The antibody Fv covered a charged helical face of the exodeoxyribonuclease 7 small subunit from Eubacteriales, together with that protein's lysine-rich N-terminal tail. All structures and binding effects described here were computed rather than measured.

Target sequence: MPKSKEPEMTYEAAMTELRQTVAKLSEGKATLDESLKLYERGIELVGICEKRLNEVTARIEAVNKANGTTDPLNISETGV

Starting design: VH: EVQLVESGGGLVKPGGSLRLSCAASGYNIIVASMHWVRQAPGKGLEWIGYIKPVKDETHYNEKFKTRFTISVDKAKNSAYLQMNSLRAEDTAVYYCTRLFGLDGPLAYWGQGTLVTVSS VL: DIQMTQSPSSLSASVGDRVTITCRASEDVDDDLAWYQQKPGKVPKLLIYDADTFQTGVPSRFSGTGSGTDYTLTISSLQPEDVATYFCQQNYYEPWTFGQGTKLEIK

In silico complex, binder last:
């Protein structure tokens, strides 16, 4: 049986919704059932943010390594 | 820093029971599913199942469902694997592992605890 | 259960070689495919998830590609510290399943 997947969201979209979810919980007007659903959604959004942040950080690391590897200053300054 | 530390492994006779613990630190256990994976000596990896802590929702590999139970104690920031009716083929290193979000990859691993089932 | 079959089961290569490890799923796993590295005596370490996305801290010589049932891990220039067993893993169908592993050694 295939499992449900997380929704595809950008980091910015997930963070925006997370802030809204936290705001709704903080208002204190939700019923118990509504609060549980908001809390569950908040946990899901935190997970989406974490995963997207890892992707961005890894891409930044890859770009920095490529720039360091191909940086003419580093290569030419060491006199290979 | 996220850290997971397993404990409770040891030598047990066939038919016995053992409870493994997984102490989490550096985050609140409620924010991510906790999985158990095992590796028999010199063998590959085998997924046991997981728990979603918010509602204590559990999912098991059917192979283990009748003998193994996953639980969480949110106050202790810990997860547990109760293993019953142990057999020689249950001899393995047992890992708890945490993923990104609810369905992502297994990103954080403990150091494992060895369970040996032998007469 | 989804069977994950890795090829080859073991491999010897020289430092600097391009290394390719394949993983075939018995059914389409919709890019829910991760690669793990387990160095001798160590715990598994996540390298790649969602078929082609790097975990942070993974050397850029590692890459993943593929879709559907066929996935590939590539090491563009083998280094001595890459001696390990590599596992693929699908997380689309429960139970989640791992490939049998590919043991990589230096000649």
């Amino acid at each position: 049986m295939p499992k449900s997947k997380e929704p595809e969201m950008t980091y910015e979209a997930a963070m925006t919704e997370l802030r809204q979810t936290v705001a709704k919980l903080s208002e204190g007007k939700a019923t118990l059932d509504e609060s549980l659903k908001l809390y569950e959604r908040g946990i899901e959004l935190v997970g989406i943010c974490e995963k997207r942040l890892n992707e961005v950080t890894a891409r930044i690391e890859a770009v920095n390594k490529a720039n360091g590897t191909t940086d003419p200053l580093n290569i030419s300054e060491t006199g290979v | 820093e996220v850290q997971l530390v397993e404990s409770g492994g040891g030598l047990v006779k066939p038919g016995g029971s053992l409870r493994l613990s997984c102490a989490a630190s550096g985050y609140n256990i409620i924010v991510a599913s906790m999985h158990w994976v095992r590796q028999a000596p010199g063998k590959g990896l085998e997924w046991i199942g997981y728990i979603k802590p918010v509602k204590d929702e559990t999912h098991y590999n059917e192979k283990f469902k009748t003998r193994f139970t996953i639980s969480v104690d949110k106050a202790k920031n810990s997860a547990y694997l109760q293993m019953n009716s142990l057999r020689a083929e249950d001899t393995a290193v047992y890992y708890c592992t945490r993923l990104f979000g609810l369905d992502g990859p297994l990103a954080y691993w403990g150091q494992g605890t060895l369970v040996t089932v032998s007469s | 259960d989804i069977q994950m079959t890795q090829s080859p089961s073991s491999l010897s290569a020289s430092v600097g070689d391009r290394v390719t490890i394949t993983c075939r799923a018995s059914e389409d796993v919709d890019d829910d495919l991760a690669w793990y590295q387990q160095k001798p005596g160590k715990v598994p370490k996540l390298l790649i998830y969602d078929a082609d996305t790097f975990q942070t801290g993974v050397p850029s010589r590692f890459s993943g590609t593929g879709s559907g049932t066929d996935y590939t891990l590539t090491i563009s220039s083998l280094q001595p510290e890459d001696v390990a067993t590599y596992f693929c893993q699908q997380n689309y169908y429960e139970p989640w399943t791992f490939g049998q592993g590919t043991k990589l050694e230096i000649k």

Residues are numbered sequentially along each chain. H: and L: mark the binder's heavy and light chains, and unprefixed residues belong to the target. The baseline is the best design at each point, initially the starting one.

Trial 1 changed H:isoleucine 30 to valine and L:glutamate 94 to glutamine. The isoleucine had rested against Tyr39, and the glutamate had grazed Met1. Predicted affinity, with the baseline as reference, was roughly maintained, and neither mutation was kept. H:Val30 only brushed Tyr39 and Ile43, and L:Gln94 still grazed Met1, suggesting that these peripheral sites tolerated conservative changes.

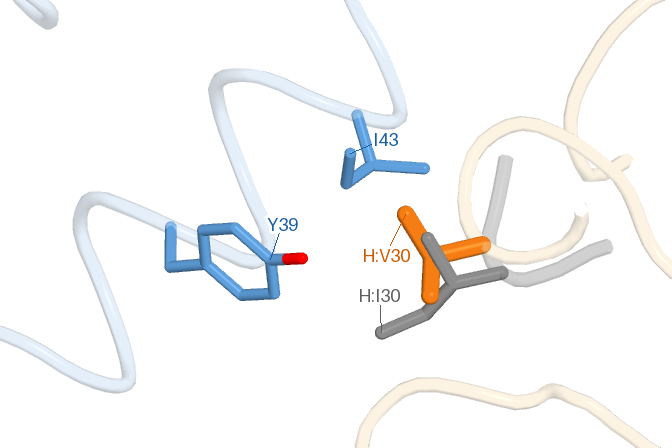
H:isoleucine 30 to valine, with the old side chain in gray, the new one in orange, and target Tyr39 and Ile43 in blue. Throughout, dashed lines are the polar contacts of just the one model drawn; a bond that most other predictions lack is treated as absent in the text.

Trial 2 combined H:arginine 98 to tyrosine, L:aspartate 50 to glutamine, L:asparagine 91 to serine and L:tyrosine 92 to glutamate. The first two had formed salt bridges with Glu50 and Lys51, respectively. The others had hydrogen-bonded to Lys3 through their backbones, with L:Tyr92 also contacting Pro2 and Lys5. Where these mutations were made, modelled affinity slipped. No reliable pose emerged, but removing charges that complemented the helix was a plausible cause.

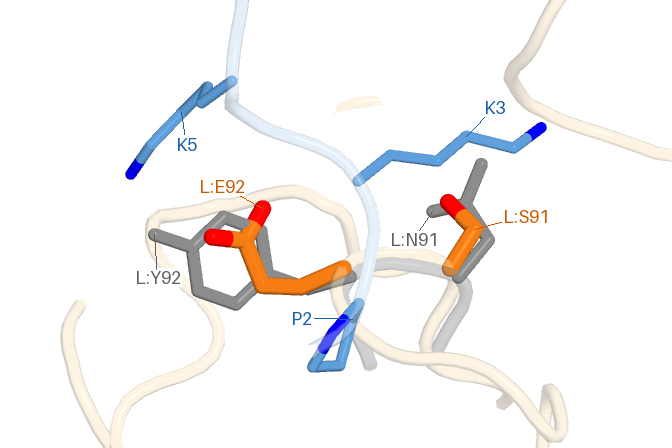
L:tyrosine 92 to glutamate and L:asparagine 91 to serine, with Pro2, Lys3 and Lys5.

Trial 3 changed H:leucine 102 to phenylalanine and L:tyrosine 92 to asparagine. The leucine, in CDR-H3, had lain against Glu44, and the tyrosine, in CDR-L3, along Pro2, Lys3 and Lys5. Per the model, the pair probably boosted affinity, and the variant became the baseline. H:Phe102 reached Glu6 as well as Glu44, while L:Asn92 retained just the backbone hydrogen bond to Lys3. Elsewhere, H:Val54 met Glu40 and H:Asp103 gained a salt bridge to Lys51. The broader ring may have seated CDR-H3 better, although neither mutation was tested alone.

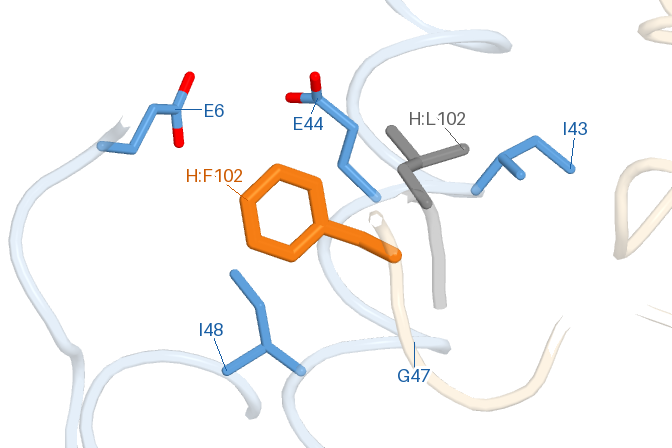
H:leucine 102 to phenylalanine, with Glu6, Ile43, Glu44 and Gly47.

Trial 4 introduced H:phenylalanine 102 to glycine, L:aspartate 30 to serine, L:threonine 56 to phenylalanine and L:tyrosine 93 to serine. H:Phe102 had touched Glu6 and Glu44, L:Asp30 had paired with Lys5, L:Thr56 had met Asn54 and Thr57, and L:Tyr93 had covered Met1 and Pro2. In simulations of the complex, the variant was predicted to bind less favorably than the baseline. Its placement was uncertain, but losing two aromatic rings and a charge may have loosened both helix and tail contacts.

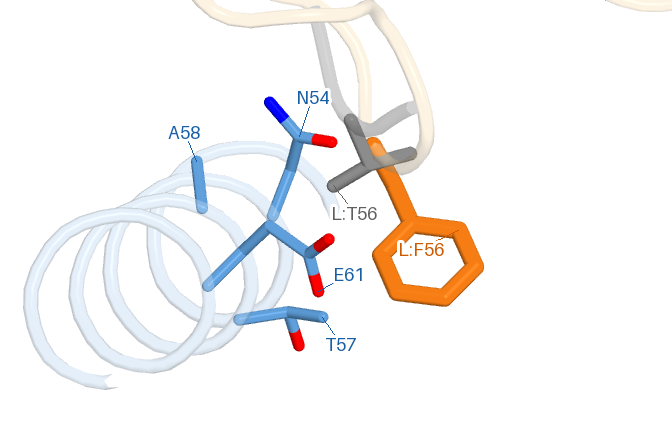
L:threonine 56 to phenylalanine, with Asn54, Thr57, Ala58 and Glu61.

Trial 5 changed H:glycine 101 to leucine, H:phenylalanine 102 to asparagine, L:threonine 53 to serine and L:tyrosine 93 to isoleucine. The glycine backbone had hydrogen-bonded to Glu50, the threonine had skimmed Glu55, and the rings had made the contacts just described. Computed affinity decreased sharply relative to the baseline. The new contacts could not be assigned, but leucine may have crowded a spot where the loop backbone approached the helix.

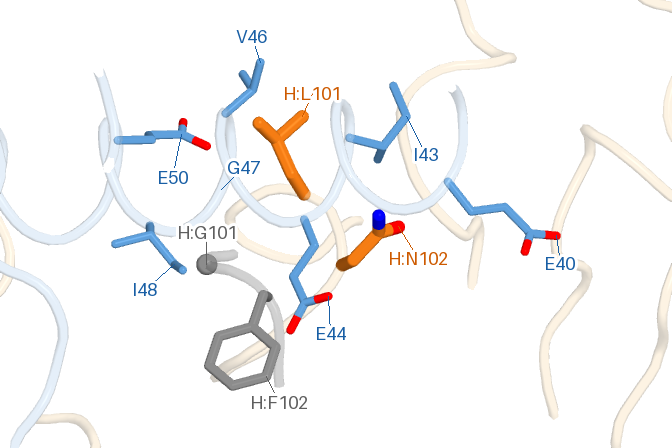
H:phenylalanine 102 to asparagine and H:glycine 101 to leucine, with Ile43, Glu44, Gly47 and Glu50.

Trial 6 brought together H:arginine 98 to histidine, H:phenylalanine 102 to leucine, H:tyrosine 108 to glycine and L:tyrosine 49 to histidine. H:Arg98 and H:Tyr108 had both engaged Glu50, H:Phe102 had touched Glu6 and Glu44, and framework residue L:Tyr49 had leaned on Lys51 and hydrogen-bonded to Asn54. With these mutations, predicted affinity fell steeply. The pose was unresolved, though giving up both side-chain bonds to Glu50 was a likely cost, since histidine is mostly neutral and substitutes poorly for arginine.

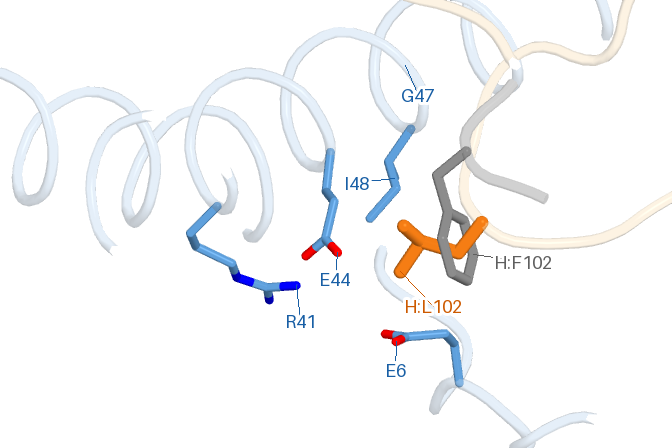
H:phenylalanine 102 to leucine, with Glu6, Arg41, Glu44 and Ile48.

Trial 7 changed H:glycine 101 to alanine, H:tyrosine 108 to histidine, L:tyrosine 49 to isoleucine and L:glutamate 94 to arginine. Both heavy-chain residues had hydrogen-bonded to Glu50, L:Tyr49 had contacted Lys51 and Asn54, and L:Glu94 had grazed Met1. According to the model, the set probably lowered affinity greatly. No dependable structure explained this, but disturbance around Glu50 and Asn54 was again possible, and arginine may have suited the basic tail poorly.

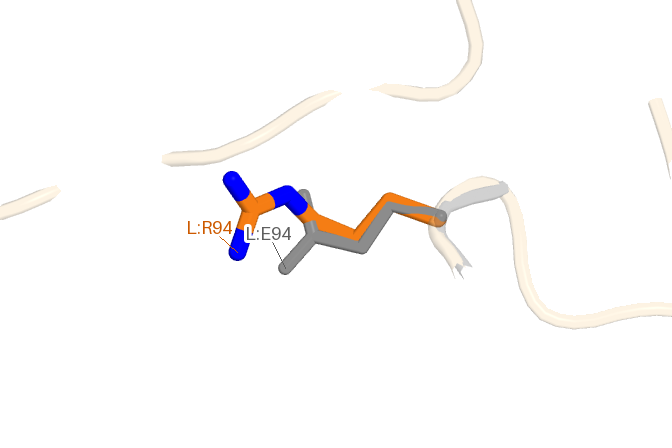
L:glutamate 94 to arginine, laid onto the baseline pose, with no target residue near enough to draw.

Trial 8 paired H:aspartate 103 to glutamine with L:asparagine 92 to tyrosine. The aspartate had formed salt bridges with Lys3 and Lys51, and both residues had backbone hydrogen bonds to Lys3. The simulated variant was expected to bind less favorably than the baseline. It could not be placed with confidence. Neutralizing an acid between lysines seemed the likelier cause, though restoring the tyrosine also undid part of trial 3.

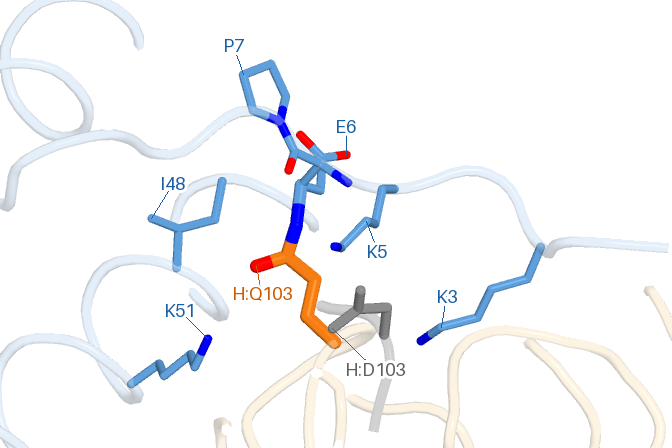
H:aspartate 103 to glutamine, with Lys3, Lys5, Glu6 and Lys51.

Trial 9 changed H:phenylalanine 100 to tyrosine, H:phenylalanine 102 to methionine, H:proline 105 to valine and L:aspartate 32 to serine. H:Phe100 had lain across Glu50, Lys51 and Asn54, and H:Phe102 against Glu6 and Glu44. The proline had brushed Lys51, and the aspartate had paired with Lys3 and Lys5. Against the baseline, expected affinity decreased. Without a trustworthy pose, altered ring packing could not be separated from the lost charge.

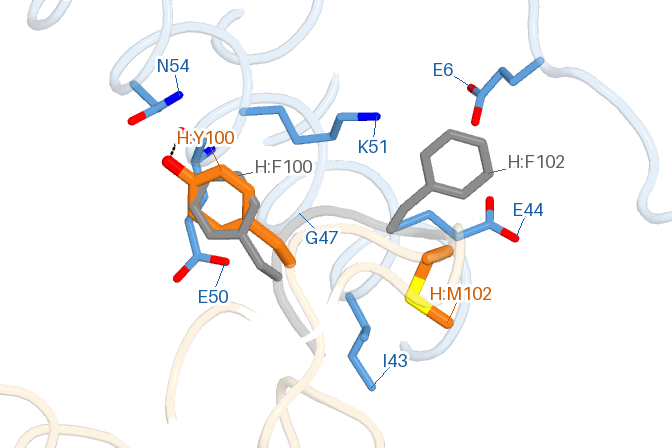
H:phenylalanine 100 to tyrosine and H:phenylalanine 102 to methionine, with Glu44, Glu50, Lys51 and Asn54.

Trial 10 combined H:leucine 99 to glycine, H:phenylalanine 100 to tryptophan, H:proline 105 to isoleucine and L:aspartate 50 to glutamate. The leucine had made no lasting contact, while the others had converged on Lys51, through ring packing, a light touch and a salt bridge, respectively. Where these mutations were made, modelled affinity climbed, and all four entered the baseline. H:Trp100 kept the old ring's contacts and added Gly47, H:Phe102 gained Glu40 and Ile43, and L:Glu50 bridged to both Lys51 and Arg52. H:Gly99 and H:Ile105 added no contacts. The larger ring and longer acid may together have outweighed the approach of L:Glu50 to like-charged Glu8 and the loss of several polar bonds, including the salt bridge from H:Lys55 to Glu40.

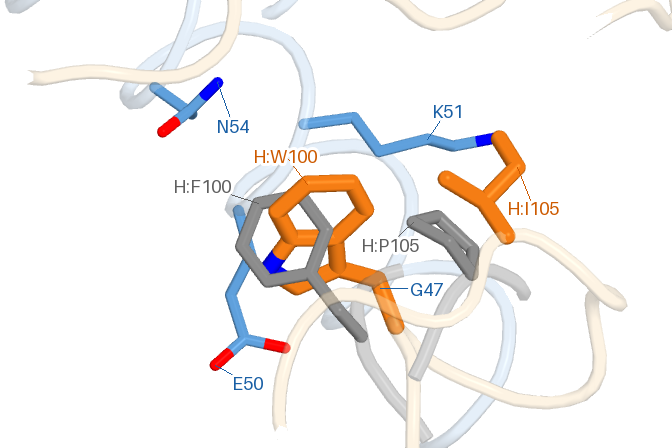
H:phenylalanine 100 to tryptophan and H:proline 105 to isoleucine, with Gly47, Glu50, Lys51 and Asn54.

Trial 11 changed H:isoleucine 30 to serine, H:aspartate 103 to tyrosine, L:aspartate 30 to glutamate and L:phenylalanine 54 to arginine. In that order, the old residues had touched Tyr39, paired with Lys51, rested on Lys5 and made a backbone hydrogen bond to Asn54. Per the model, the combination probably lowered affinity by a wide margin. Its geometry remained unclear, but exchanging the acid beside Lys51 for a bulky neutral ring could have contributed.

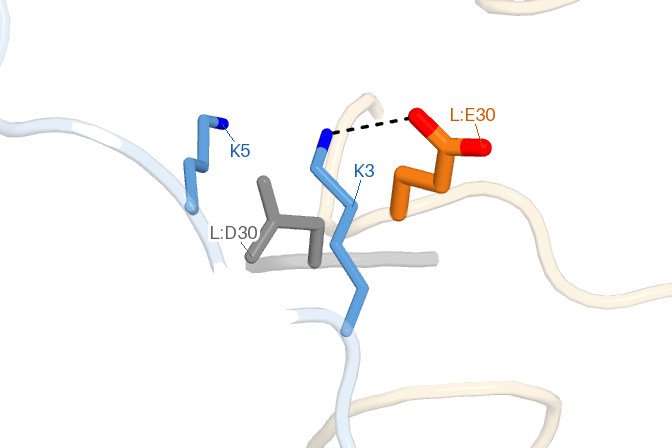
L:aspartate 30 to glutamate, with Lys3 and Lys5.

Trial 12 introduced H:valine 31 to isoleucine, H:lysine 52 to isoleucine, L:aspartate 32 to alanine and L:tryptophan 96 to isoleucine. The first three had only skimmed Ile43, Glu40 and Lys5, respectively, and the tryptophan had no consistent partner. In simulations, this variant was predicted to bind more favorably than the baseline, which it replaced. H:Ile31 settled against Val46, L:Ala32 against Lys3 and L:Ile96 against Pro2, while H:Ile52 made no stable contact. Backbone hydrogen bonds appeared from H:Gly104 to Pro2 and from L:Asp30 to Lys3, and H:Glu57 no longer sat near like-charged Glu40. The smaller light-chain residues may have let the tail nestle closer, though the gain belonged to the whole set.

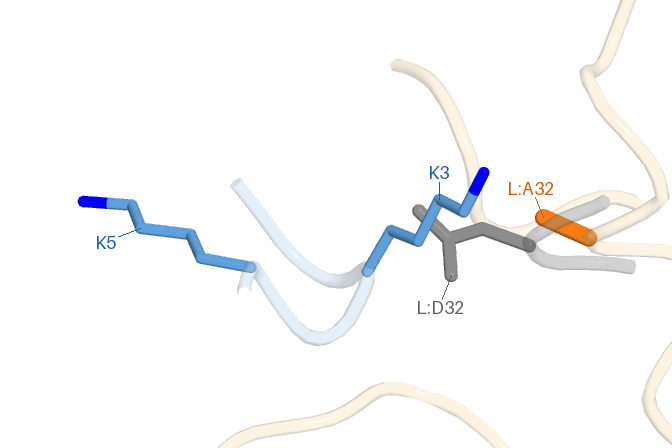
L:aspartate 32 to alanine, with Lys3 and Lys5.

Trial 13 changed L:aspartate 30 to phenylalanine and L:phenylalanine 54 to isoleucine. The aspartate had held Lys3 by a salt bridge and a backbone hydrogen bond, whereas the phenylalanine had scarcely reached Ala58. Predicted affinity decreased with the baseline as reference. L:Phe30 lay against Lys5 instead, and L:Ile54 remained marginal. The bond from H:Gly104 to Pro2 and the contact of L:Ala32 with Lys3 disappeared, suggesting that the acid had helped position the tail.

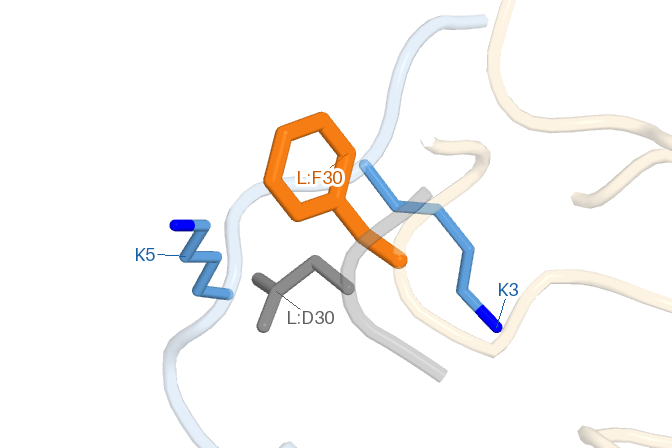
L:aspartate 30 to phenylalanine, with Lys3 and Lys5.

Trial 14 combined H:glycine 101 to threonine, H:aspartate 103 to leucine, H:tyrosine 108 to arginine and L:phenylalanine 54 to asparagine. The aspartate had paired with Lys51, and the others had lightly touched Gly47, Glu50 and Ala58, respectively. With these mutations, computed affinity dropped far below the baseline. No convincing pose resulted, but crowding at H:101 and lost charge at H:103 would fit the earlier trials.

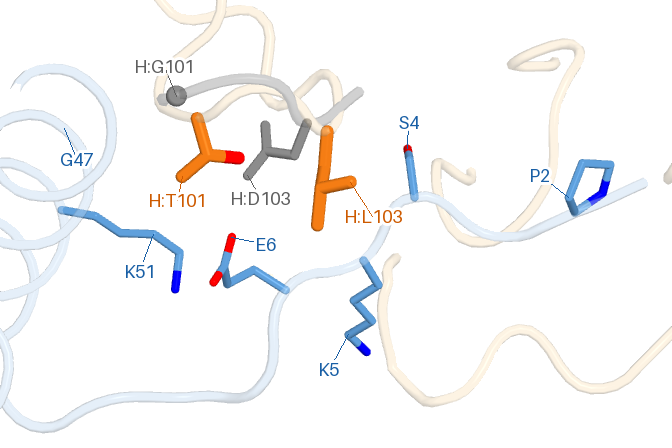
H:aspartate 103 to leucine and H:glycine 101 to threonine, with Pro2, Gly47 and Lys51.

Trial 15 changed H:tryptophan 100 to tyrosine, H:aspartate 103 to asparagine, H:isoleucine 105 to proline and L:asparagine 92 to tyrosine. The tryptophan had covered Glu50, Lys51 and Asn54, the aspartate had bridged to Lys51, and the other two had brushed Lys51 and the tail tip, respectively. By the model's account, the set probably lowered affinity severely. H:Tyr100 kept the ring contacts and hydrogen-bonded to Asn54, and L:Tyr92 engaged Pro2 and Lys3. However, H:Asn103 rested on Lys3 without the salt bridge, and H:Gly104 and L:Asp30 lost their backbone bonds to the tail. The new contacts apparently could not repay those losses.

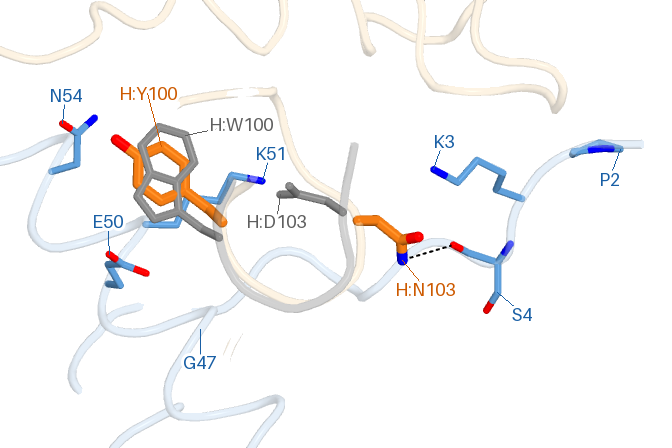
H:tryptophan 100 to tyrosine and H:aspartate 103 to asparagine, with Lys3, Glu50, Lys51 and Asn54.

Trial 16 introduced H:tryptophan 100 to asparagine, L:alanine 32 to glutamate, L:threonine 53 to histidine and L:asparagine 91 to valine. The tryptophan had spanned Glu50, Lys51 and Asn54, the alanine had touched Lys3, the threonine had met Glu55, and the asparagine had hydrogen-bonded to the backbone of Pro2 and Lys3. In the simulated complex, the variant was predicted to bind far less favorably than the baseline. Its contacts were indeterminate, but losing the large ring and the tail-binding amide may have weakened both halves of the interface.

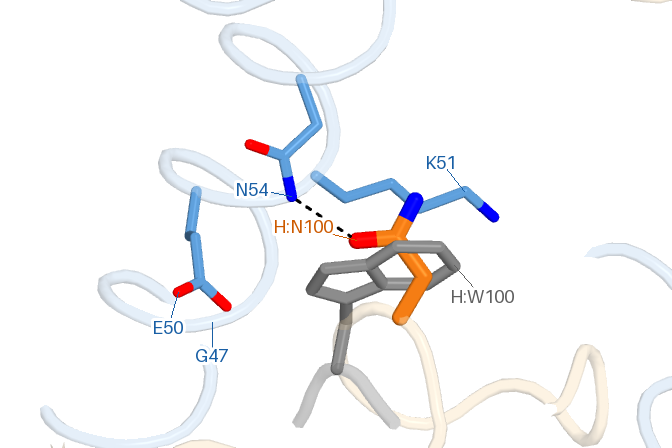
H:tryptophan 100 to asparagine, with Gly47, Glu50, Lys51 and Asn54.

The best design came from trial 12 and also carried the mutations of trials 3 and 10. It was predicted to bind far more favorably than the starting design, with moderate confidence in its interface.

Final design: VH: EVQLVESGGGLVKPGGSLRLSCAASGYNIIIASMHWVRQAPGKGLEWIGYIIPVKDETHYNEKFKTRFTISVDKAKNSAYLQMNSLRAEDTAVYYCTRGWGFDGILAYWGQGTLVTVSS VL: DIQMTQSPSSLSASVGDRVTITCRASEDVDDALAWYQQKPGKVPKLLIYEADTFQTGVPSRFSGTGSGTDYTLTISSLQPEDVATYFCQQNNYEPITFGQGTKLEIK

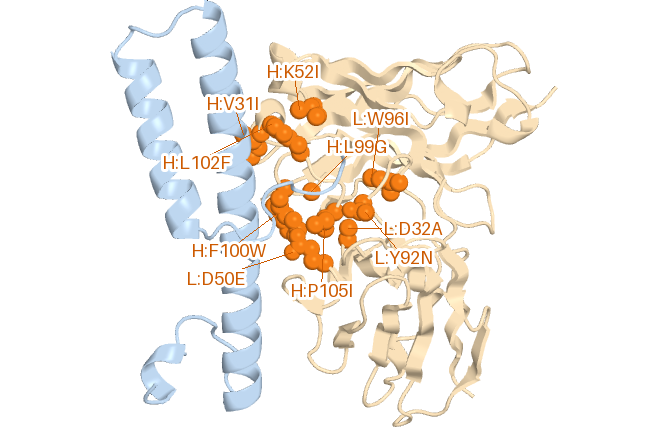
The final complex, with the target pale blue, the binder pale orange, and side chains that differ from the start as orange spheres.

The predictions favored a binder that held helix and tail together, although mutations always came in groups, so single-position preferences remained inferences. On the helix, they favored complementary charges, with H:Arg98 facing Glu50 and acids at H:103 and L:50 facing Lys51. Aromatic rings supplied the surrounding packing: H:Trp100 across Glu50, Lys51 and Asn54, H:Phe102 on Ile43 and Glu44, and L:Tyr49 beside Lys51 and Asn54. Branched hydrophobic residues at H:30, H:31 and H:54 suited the patch formed by Tyr39, Ile43 and Val46. At the tail, the favored arrangement was an aspartate at L:30 for Lys3, modest nonpolar side chains at L:32 and L:96, and hydrogen bonds to the target backbone from L:Asn91 and H:Gly104. The predictions disfavored every combination that neutralized H:Asp103, put a side chain on H:Gly101, shrank the rings at H:100 or H:102, or replaced H:Arg98, H:Tyr108, L:Asp30, L:Tyr49 or L:Asn91.